# Nanobody mutations against an AsnC/Lrp ligand binding domain

The target is a bacterial transcription regulator AsnC/Lrp ligand binding domain-containing protein.

Target sequence: MVAAYVLIETVPGKNVKNVRGDILRIKGVKSAEYVTGPYDVVARIEAKDMTDITQIVAIKIQSIKGIAKTITLVVLT

Starting nanobody, numbered sequentially: EVQLVESGGGLVQPGGSLRLSCAASDYTSSFDSMGWYRQAPGKGREFVAAIFSNGFLDYADSVKGRFTISRDNSKNTVYLQMNSLRAEDTAVYYCAAEDAYDIDLEYWGQGTQVTVSS

Co-folded model of the target and the binder:
């Protein structure tokens, strides 16, 4: 099992829909919260291996309209 | 080995109610989600409702306000309370669950028939 936090920047001034909700329905997403600061959403994901982590972030999260940028912080423990 | 067992389907008049149940068999698996899909004759399978381990609830627009998904806190059992049933709700209802960690693993029940007719 591998865990990661994903920092998500949304497109400024654009509201496609419920970005938090779109993230929460992705398989492997355990939480997603709107936050203050330089990023707009922080999500926690858990998967069996890094291949699955990469698919969740690079394919599923990145395909949501309204997402500009992500940074993935893999949990080391 | 996970198996999903649906129950609660049947014949009901328009405006009536049914409660569907789906139980995962025998062993505690961690599911990312459990939910319901349906397939009417001659149509594709469509999403109805899902409950996620993260607490998110999702409903198809066609059932919002009429159907309620819920989960037994002991886990592994989901319910679909279907109220104000209409003829267009007639379908085979399938329970589905997604594995908590393996994005390639999902499980499906065999389906239970819901028929709404006058």
């Amino acid at each position: 099992m591998v865990a990661a936090y994903v920092l998500i920047e949304t497109v400024p001034g654009k509201n496609v829909k419920n970005v938090r909700g779109d993230i929460l329905r992705i398989k492997g997403v355990k939480s997603a919260e709107y936050v203050t600061g330089p990023y707009d959403v922080v999500a926690r994901i858990e998967a069996k291996d890094m291949t699955d982590i990469t698919q969740i972030v690079a394919i599923k999260i990145q395909s949501i309209k309204g997402i500009a940028k992500t940074i993935t912080l893999v949990v080391l423990t | 080995e996970v198996q999903l067992v649906e129950s609660g389907g049947g014949l009901v008049q328009p405006g009536g109610s049914l409660r569907l149940s789906c139980a995962a068999s025998d062993y505690t698996s961690s599911f990312d989600s459990m939910g319901w899909y349906r397939q009417a004759p001659g149509k594709g399978r469509e999403f109805v409702a899902a409950i996620f381990s993260n607490g998110f609830l999702d409903y198809a627009d066609s059932v919002k306000g009429r159907f309620t998904i819920s989960r037994d806190n002991s886990k592994n059992t989901v319910y679909l309370q279907m109220n104000s049933l209409r003829a267009e709700d007639t379908a085979v209802y399938y329970c589905a669950a997604e594995d908590a960690y393996d994005i390639d693993l999902e499980y499906w029940g065999q389906g239970t028939q819901v028929t709404v007719s006058s």

All structures and binding outcomes here are computed predictions, untested by experiment.

## F56L/D58F

The starting binder, the first baseline, has no reliable pose, so Phe56 and Asp58 in CDR2 have no assignable partners. Predicted affinity decreases with leucine and phenylalanine in their places. The mutant is also unplaced, leaving the cause unclear.

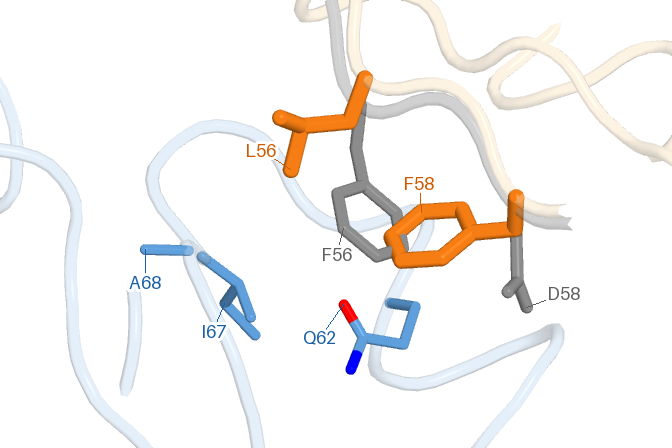
F56L/D58F near target Gln62, Ile67 and Ala68, with the starting binder overlaid: old side chains gray, new ones orange, target residues blue. Here and below, any dashes link polar atoms that lie close in one sampled model; the discussion ignores those that don't recur across predictions.

## Y101T/D104N

Binder Tyr101 and Asp104 in CDR3, likewise without known contacts, become threonine and asparagine. The pair is computed to be unfavorable. No dependable pose emerges to explain why.

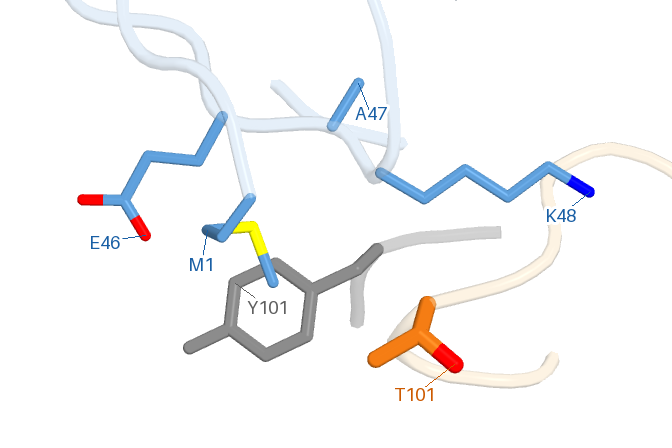
Y101T beside target Met1, Glu46, Ala47 and Lys48.

## N54G/A100Q/E106W

These mutations alter Asn54 in CDR2 and Ala100 and Glu106 in CDR3 of the still unplaced binder. Predicted affinity decreases. The pose remains uncertain, and the starting sequence stays the baseline.

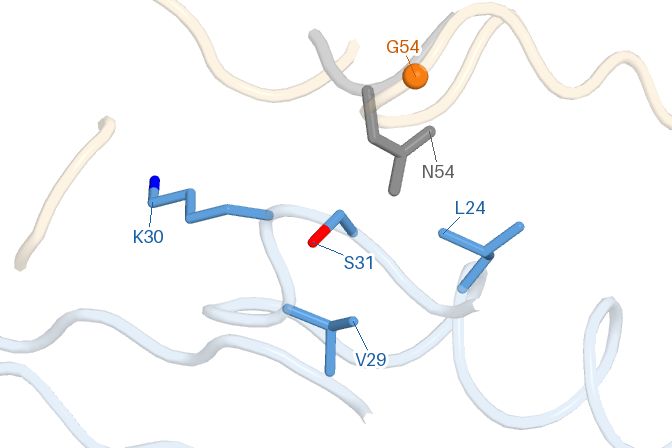
N54G near target Leu24, Val29, Lys30 and Ser31.

## F56V/A100Y

Binder Phe56 shrinks and Ala100 becomes aromatic, neither having defined contacts beforehand. The combination is computed to be favorable and becomes the baseline.

A credible pose appears. Val56 rests against target Leu24 and Arg25, while Tyr100 lies along Lys30 and hydrogen-bonds to it through the binder's backbone. Both may benefit from covering the nonpolar parts of these side chains, though their contributions cannot be separated.

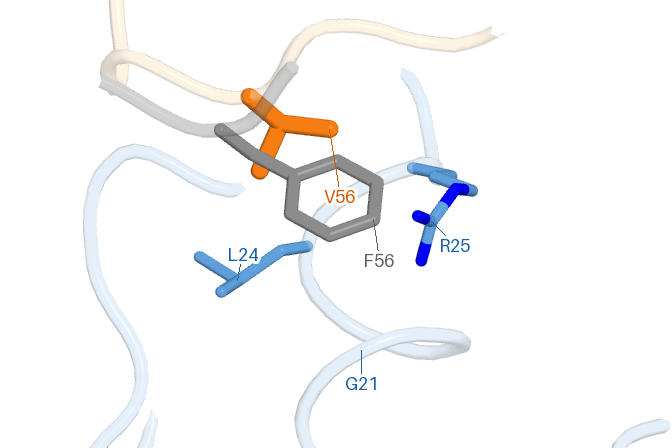
F56V beside target Gly21, Leu24 and Arg25.

## F52T/E98Y

Binder Phe52 leans on target Arg25, and Glu98 on Lys27. Replacing them sharply decreases predicted affinity, and the pose becomes unreliable. Threonine probably covers less of the arginine than a ring does, and tyrosine removes a negative charge beside the lysine.

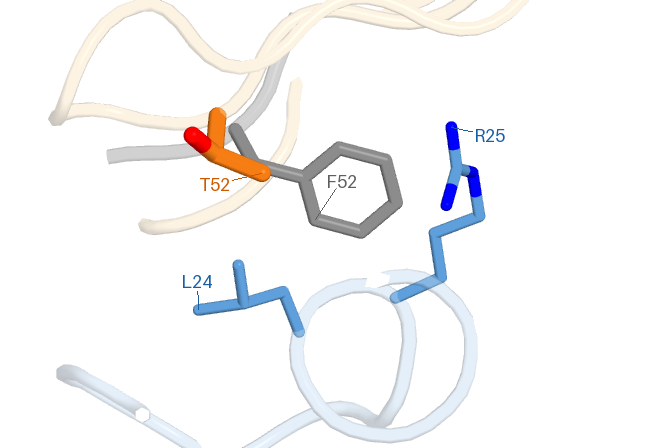
F52T overlaid on the baseline pose, with target Leu24 and Arg25.

## F52Y/N54G/Y101L

Binder Phe52 contacts target Arg25. Asn54 hydrogen-bonds to the backbone of Leu24 and Val29 and touches Leu24 and Lys30. Tyr101 covers Met1, Glu46, Ala47 and Lys48, sharing a backbone hydrogen bond with the last. Predicted affinity increases, and all three mutations enter the baseline.

Tyr52 and Leu101 keep their predecessors' contacts, while Gly54 only grazes Leu24. Elsewhere, binder Ser53 gains a hydrogen bond to the Val29 backbone, Glu98 a salt bridge with Lys27, and Tyr100 a hydrogen bond to Glu46. Binder Asp32 loses contact with Lys27, and Asp102 and Ile103 lose backbone hydrogen bonds to Lys27 and Asp52, respectively. The loops may settle better overall, but no single mutation can be credited.

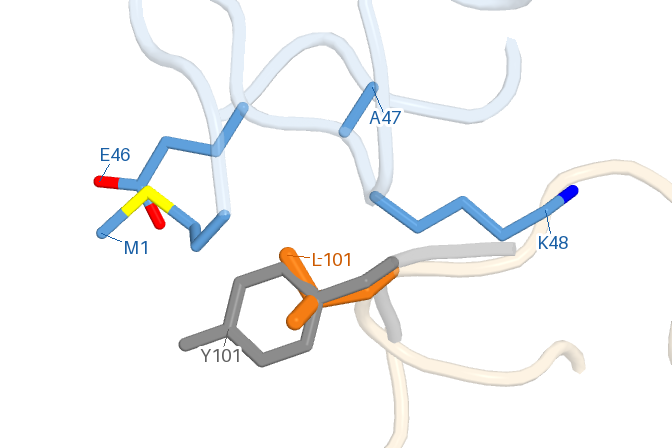
Y101L beside target Met1, Glu46, Ala47 and Lys48.

## D32Y/I103H

In CDR1, binder Asp32 forms a salt bridge with target Lys30 and a hydrogen bond to the Gly28 backbone. Ile103 nestles among Lys27, Asp52, Gln55 and Ile56, its backbone bonded to Lys27. The mutant is computed to be strongly unfavorable and cannot be placed reliably. Losing the charge pair or disturbing the isoleucine's fit could be responsible.

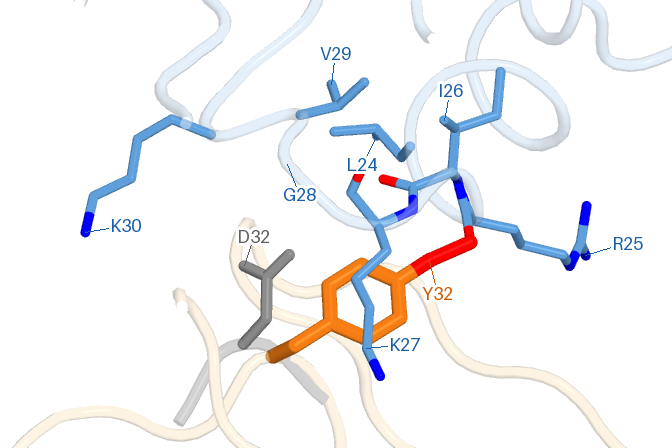
D32Y beside target residues Leu24 through Lys30.

## S53F/D102L/E106A

Binder Ser53 bonds to the target's Val29 backbone and touches Lys30. Asp102 pairs with Lys48 but sits near the like-charged Asp52, and Glu106 just brushes Lys27. Predicted affinity decreases steeply, with no trustworthy pose. The hydrophobic replacements at 53 and 102 cannot supply a side-chain hydrogen bond or salt bridge, a plausible cause.

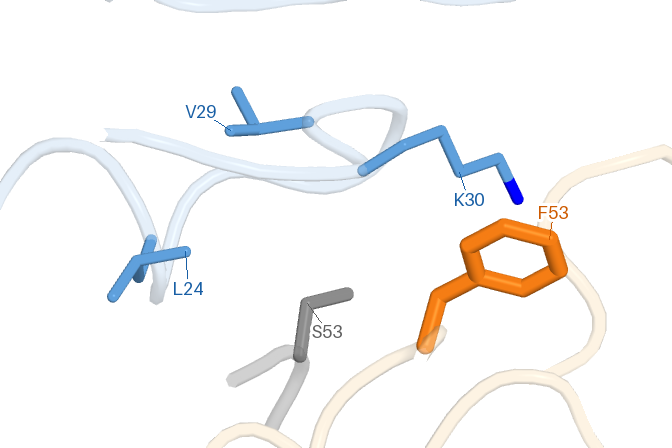
S53F near target Leu24, Val29 and Lys30.

## S53F/D102E/I103N

Here the binder changes at Ser53, by target Val29; Asp102, paired with Lys48; and Ile103, between Lys27 and the Asp52 helix. The result is computed to be highly unfavorable, and the pose is lost. Keeping the charge at 102 is not enough alongside a bulky residue at 53 and a polar one at 103.

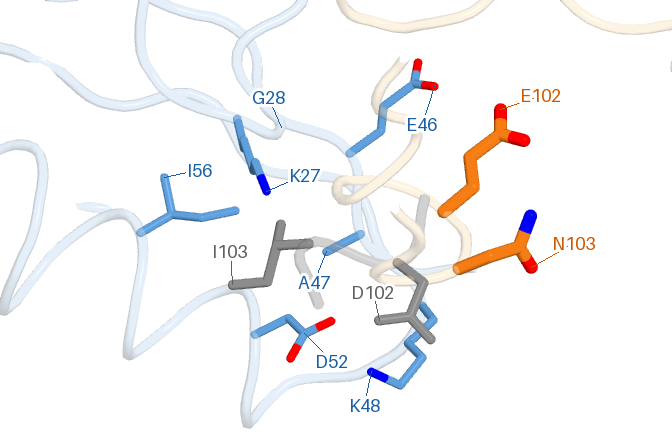
I103N/D102E overlaid on the baseline pose, with target Lys27, Lys48, Asp52 and Ile56.

## Y100A/L101T

Binder Tyr100 spans target Lys30 and Glu46, while Leu101 covers Met1 and Glu46 through Lys48. With smaller residues at both, predicted affinity decreases greatly and the placement turns uncertain. The likely cost is reduced coverage of the target's strands, plus the tyrosine's bond to Glu46.

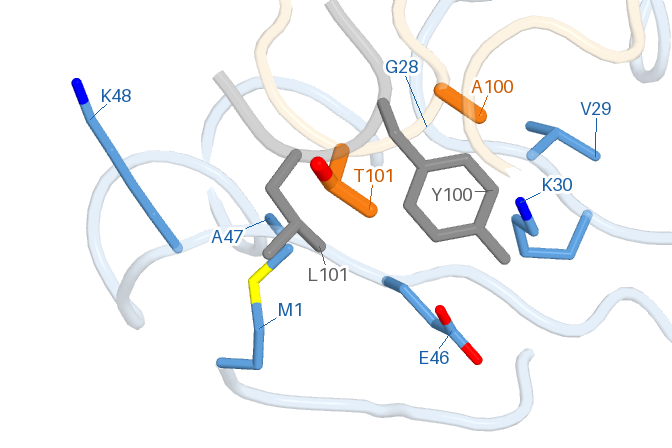
L101T/Y100A near target Met1, Lys30, Glu46 and Lys48.

## Y52F/S53N

Binder Tyr52 lies against target Arg25, and Ser53 against Lys30 with a hydrogen bond to the Val29 backbone. This pair is computed to be favorable and is carried forward as the baseline.

Phe52 and Asn53 keep the same partners, so those contacts do not explain the gain. They suggest that the hydroxyl at 52 is dispensable and that an amide can serve at 53.

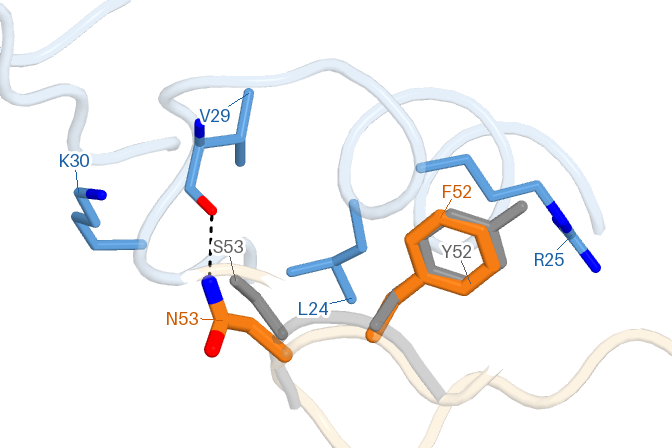
S53N/Y52F beside target Leu24, Arg25, Val29 and Lys30.

## N53L/D102E

Binder Asn53 bonds to the target's Val29 backbone, and Asp102 forms a salt bridge with Lys48. A large decrease in predicted affinity follows, with no convincing pose. Leucine is about the size of asparagine but lacks its hydrogen-bonding group, and the longer glutamate may also misplace its charge.

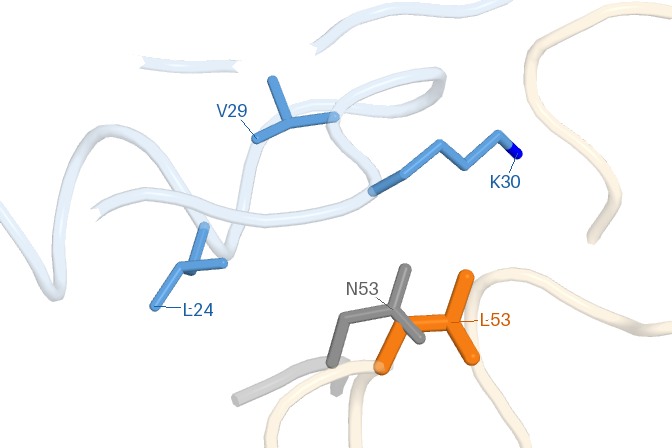
N53L overlaid on the baseline pose, with target Leu24, Val29 and Lys30.

## D32Y/Y100R/L101Y

Binder Asp32 engages target Gly28 and Lys30, Tyr100 engages Lys30 and Glu46, and Leu101 touches Met1, Glu46 and Ala47. The trio is computed to be very unfavorable, leaving the binder unplaced. Tyr101 was accommodated earlier, so suspicion falls on the other two, which remove an acid and add a positive charge beside Lys30.

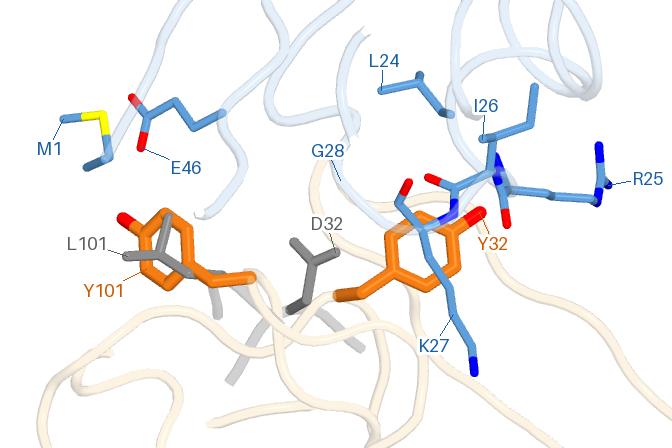
D32Y/L101Y overlaid on the baseline pose, with target Met1, Lys27, Gly28 and Glu46.

## D58E/I103V

Binder Asp58 rests on target Arg25 and forms a salt bridge with it, while Ile103 contacts Lys27 and Asp52. Predicted affinity decreases, though the pose survives.

Glu58 keeps the salt bridge but loses the close packing. Val103 retains its contact and backbone bond with Lys27 but no longer reaches Asp52. The looser fit apparently outweighs relief of the repulsion between binder Asp102 and target Asp52.

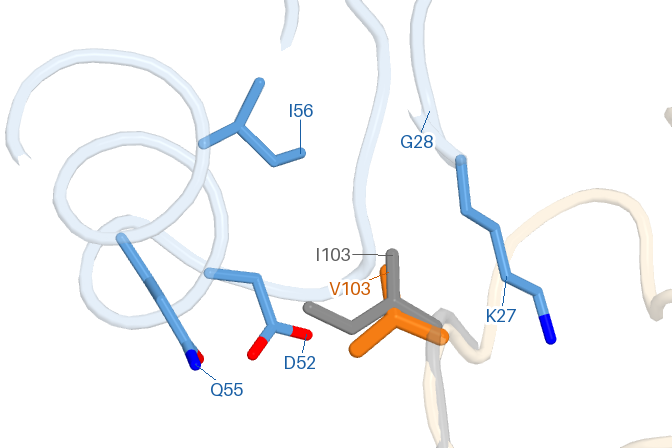
I103V beside target Lys27, Gly28, Asp52, Gln55 and Ile56.

## E98N/Y100I

Binder Glu98 pairs with target Lys27, and Tyr100 bridges Lys30 and Glu46. These mutations are computed to be strongly unfavorable, and no stable placement is found. Asparagine lacks the charge and isoleucine the ring and hydroxyl, so either could matter.

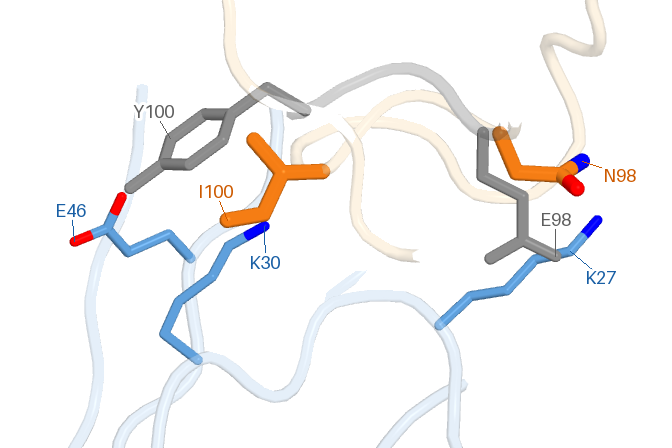
E98N/Y100I overlaid on the baseline pose, with target Lys27, Lys30 and Glu46.

## Y100K/I103S

Binder Tyr100 contacts target Lys30 and Glu46, and Ile103 contacts Lys27 and Asp52. Predicted affinity decreases drastically, and the pose is no longer credible. Lysine might pair with Glu46 but could be repelled by Lys30, while serine offers little nonpolar surface.

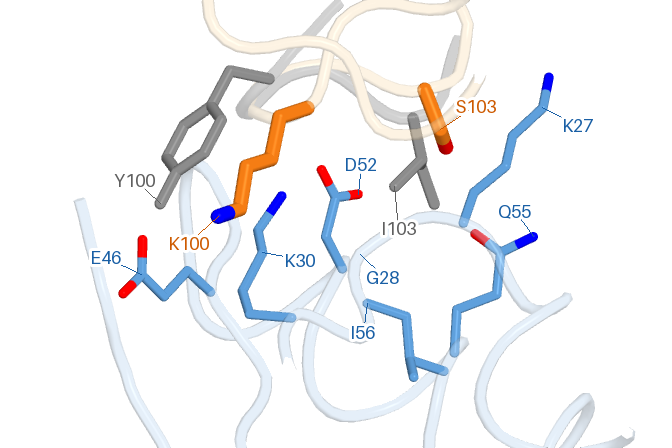
I103S/Y100K overlaid on the baseline pose, with target Lys27, Lys30, Glu46 and Asp52.

## What the predictions favor

The best design is the Y52F/S53N mutant, which differs from the start by S53N/N54G/F56V/A100Y/Y101L. Its predicted binding is far better than the start's, with a moderately confident interface.

Final sequence: EVQLVESGGGLVQPGGSLRLSCAASDYTSSFDSMGWYRQAPGKGREFVAAIFNGGVLDYADSVKGRFTISRDNSKNTVYLQMNSLRAEDTAVYYCAAEDYLDIDLEYWGQGTQVTVSS

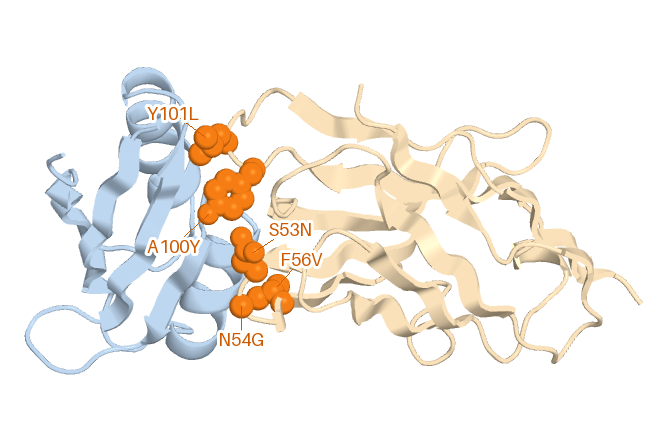
The final complex, target pale blue and binder pale orange, with side chains that differ from the start as orange spheres.

The predictions favor a binder that meets the target's basic residues with acids: Asp32 to Lys30, Asp58 to Arg25, Glu98 to Lys27 and Asp102 to Lys48. In CDR2, they favor an aromatic at 52 and valine at 56 over the target's Leu24–Arg25 helix, and a small polar residue at 53 for the Val29 backbone. Binder Gly54 bonds to Arg20 through its backbone. In CDR3, they favor tyrosine at 100 across target Lys30 and Glu46, a sizeable hydrophobic residue at 101 by Met1 and Ala47, and isoleucine at 103 against Lys27 and Asp52.

Every mutant carried several mutations, so the cautions are inferences. The predictions argue against removing or lengthening the paired acids, placing hydrophobic residues at 53, replacing Tyr100, or making 103 smaller or polar. Binder Asp102 and Asp104 remain close to target Asp52, a possible repulsion whose removal was never tested alone.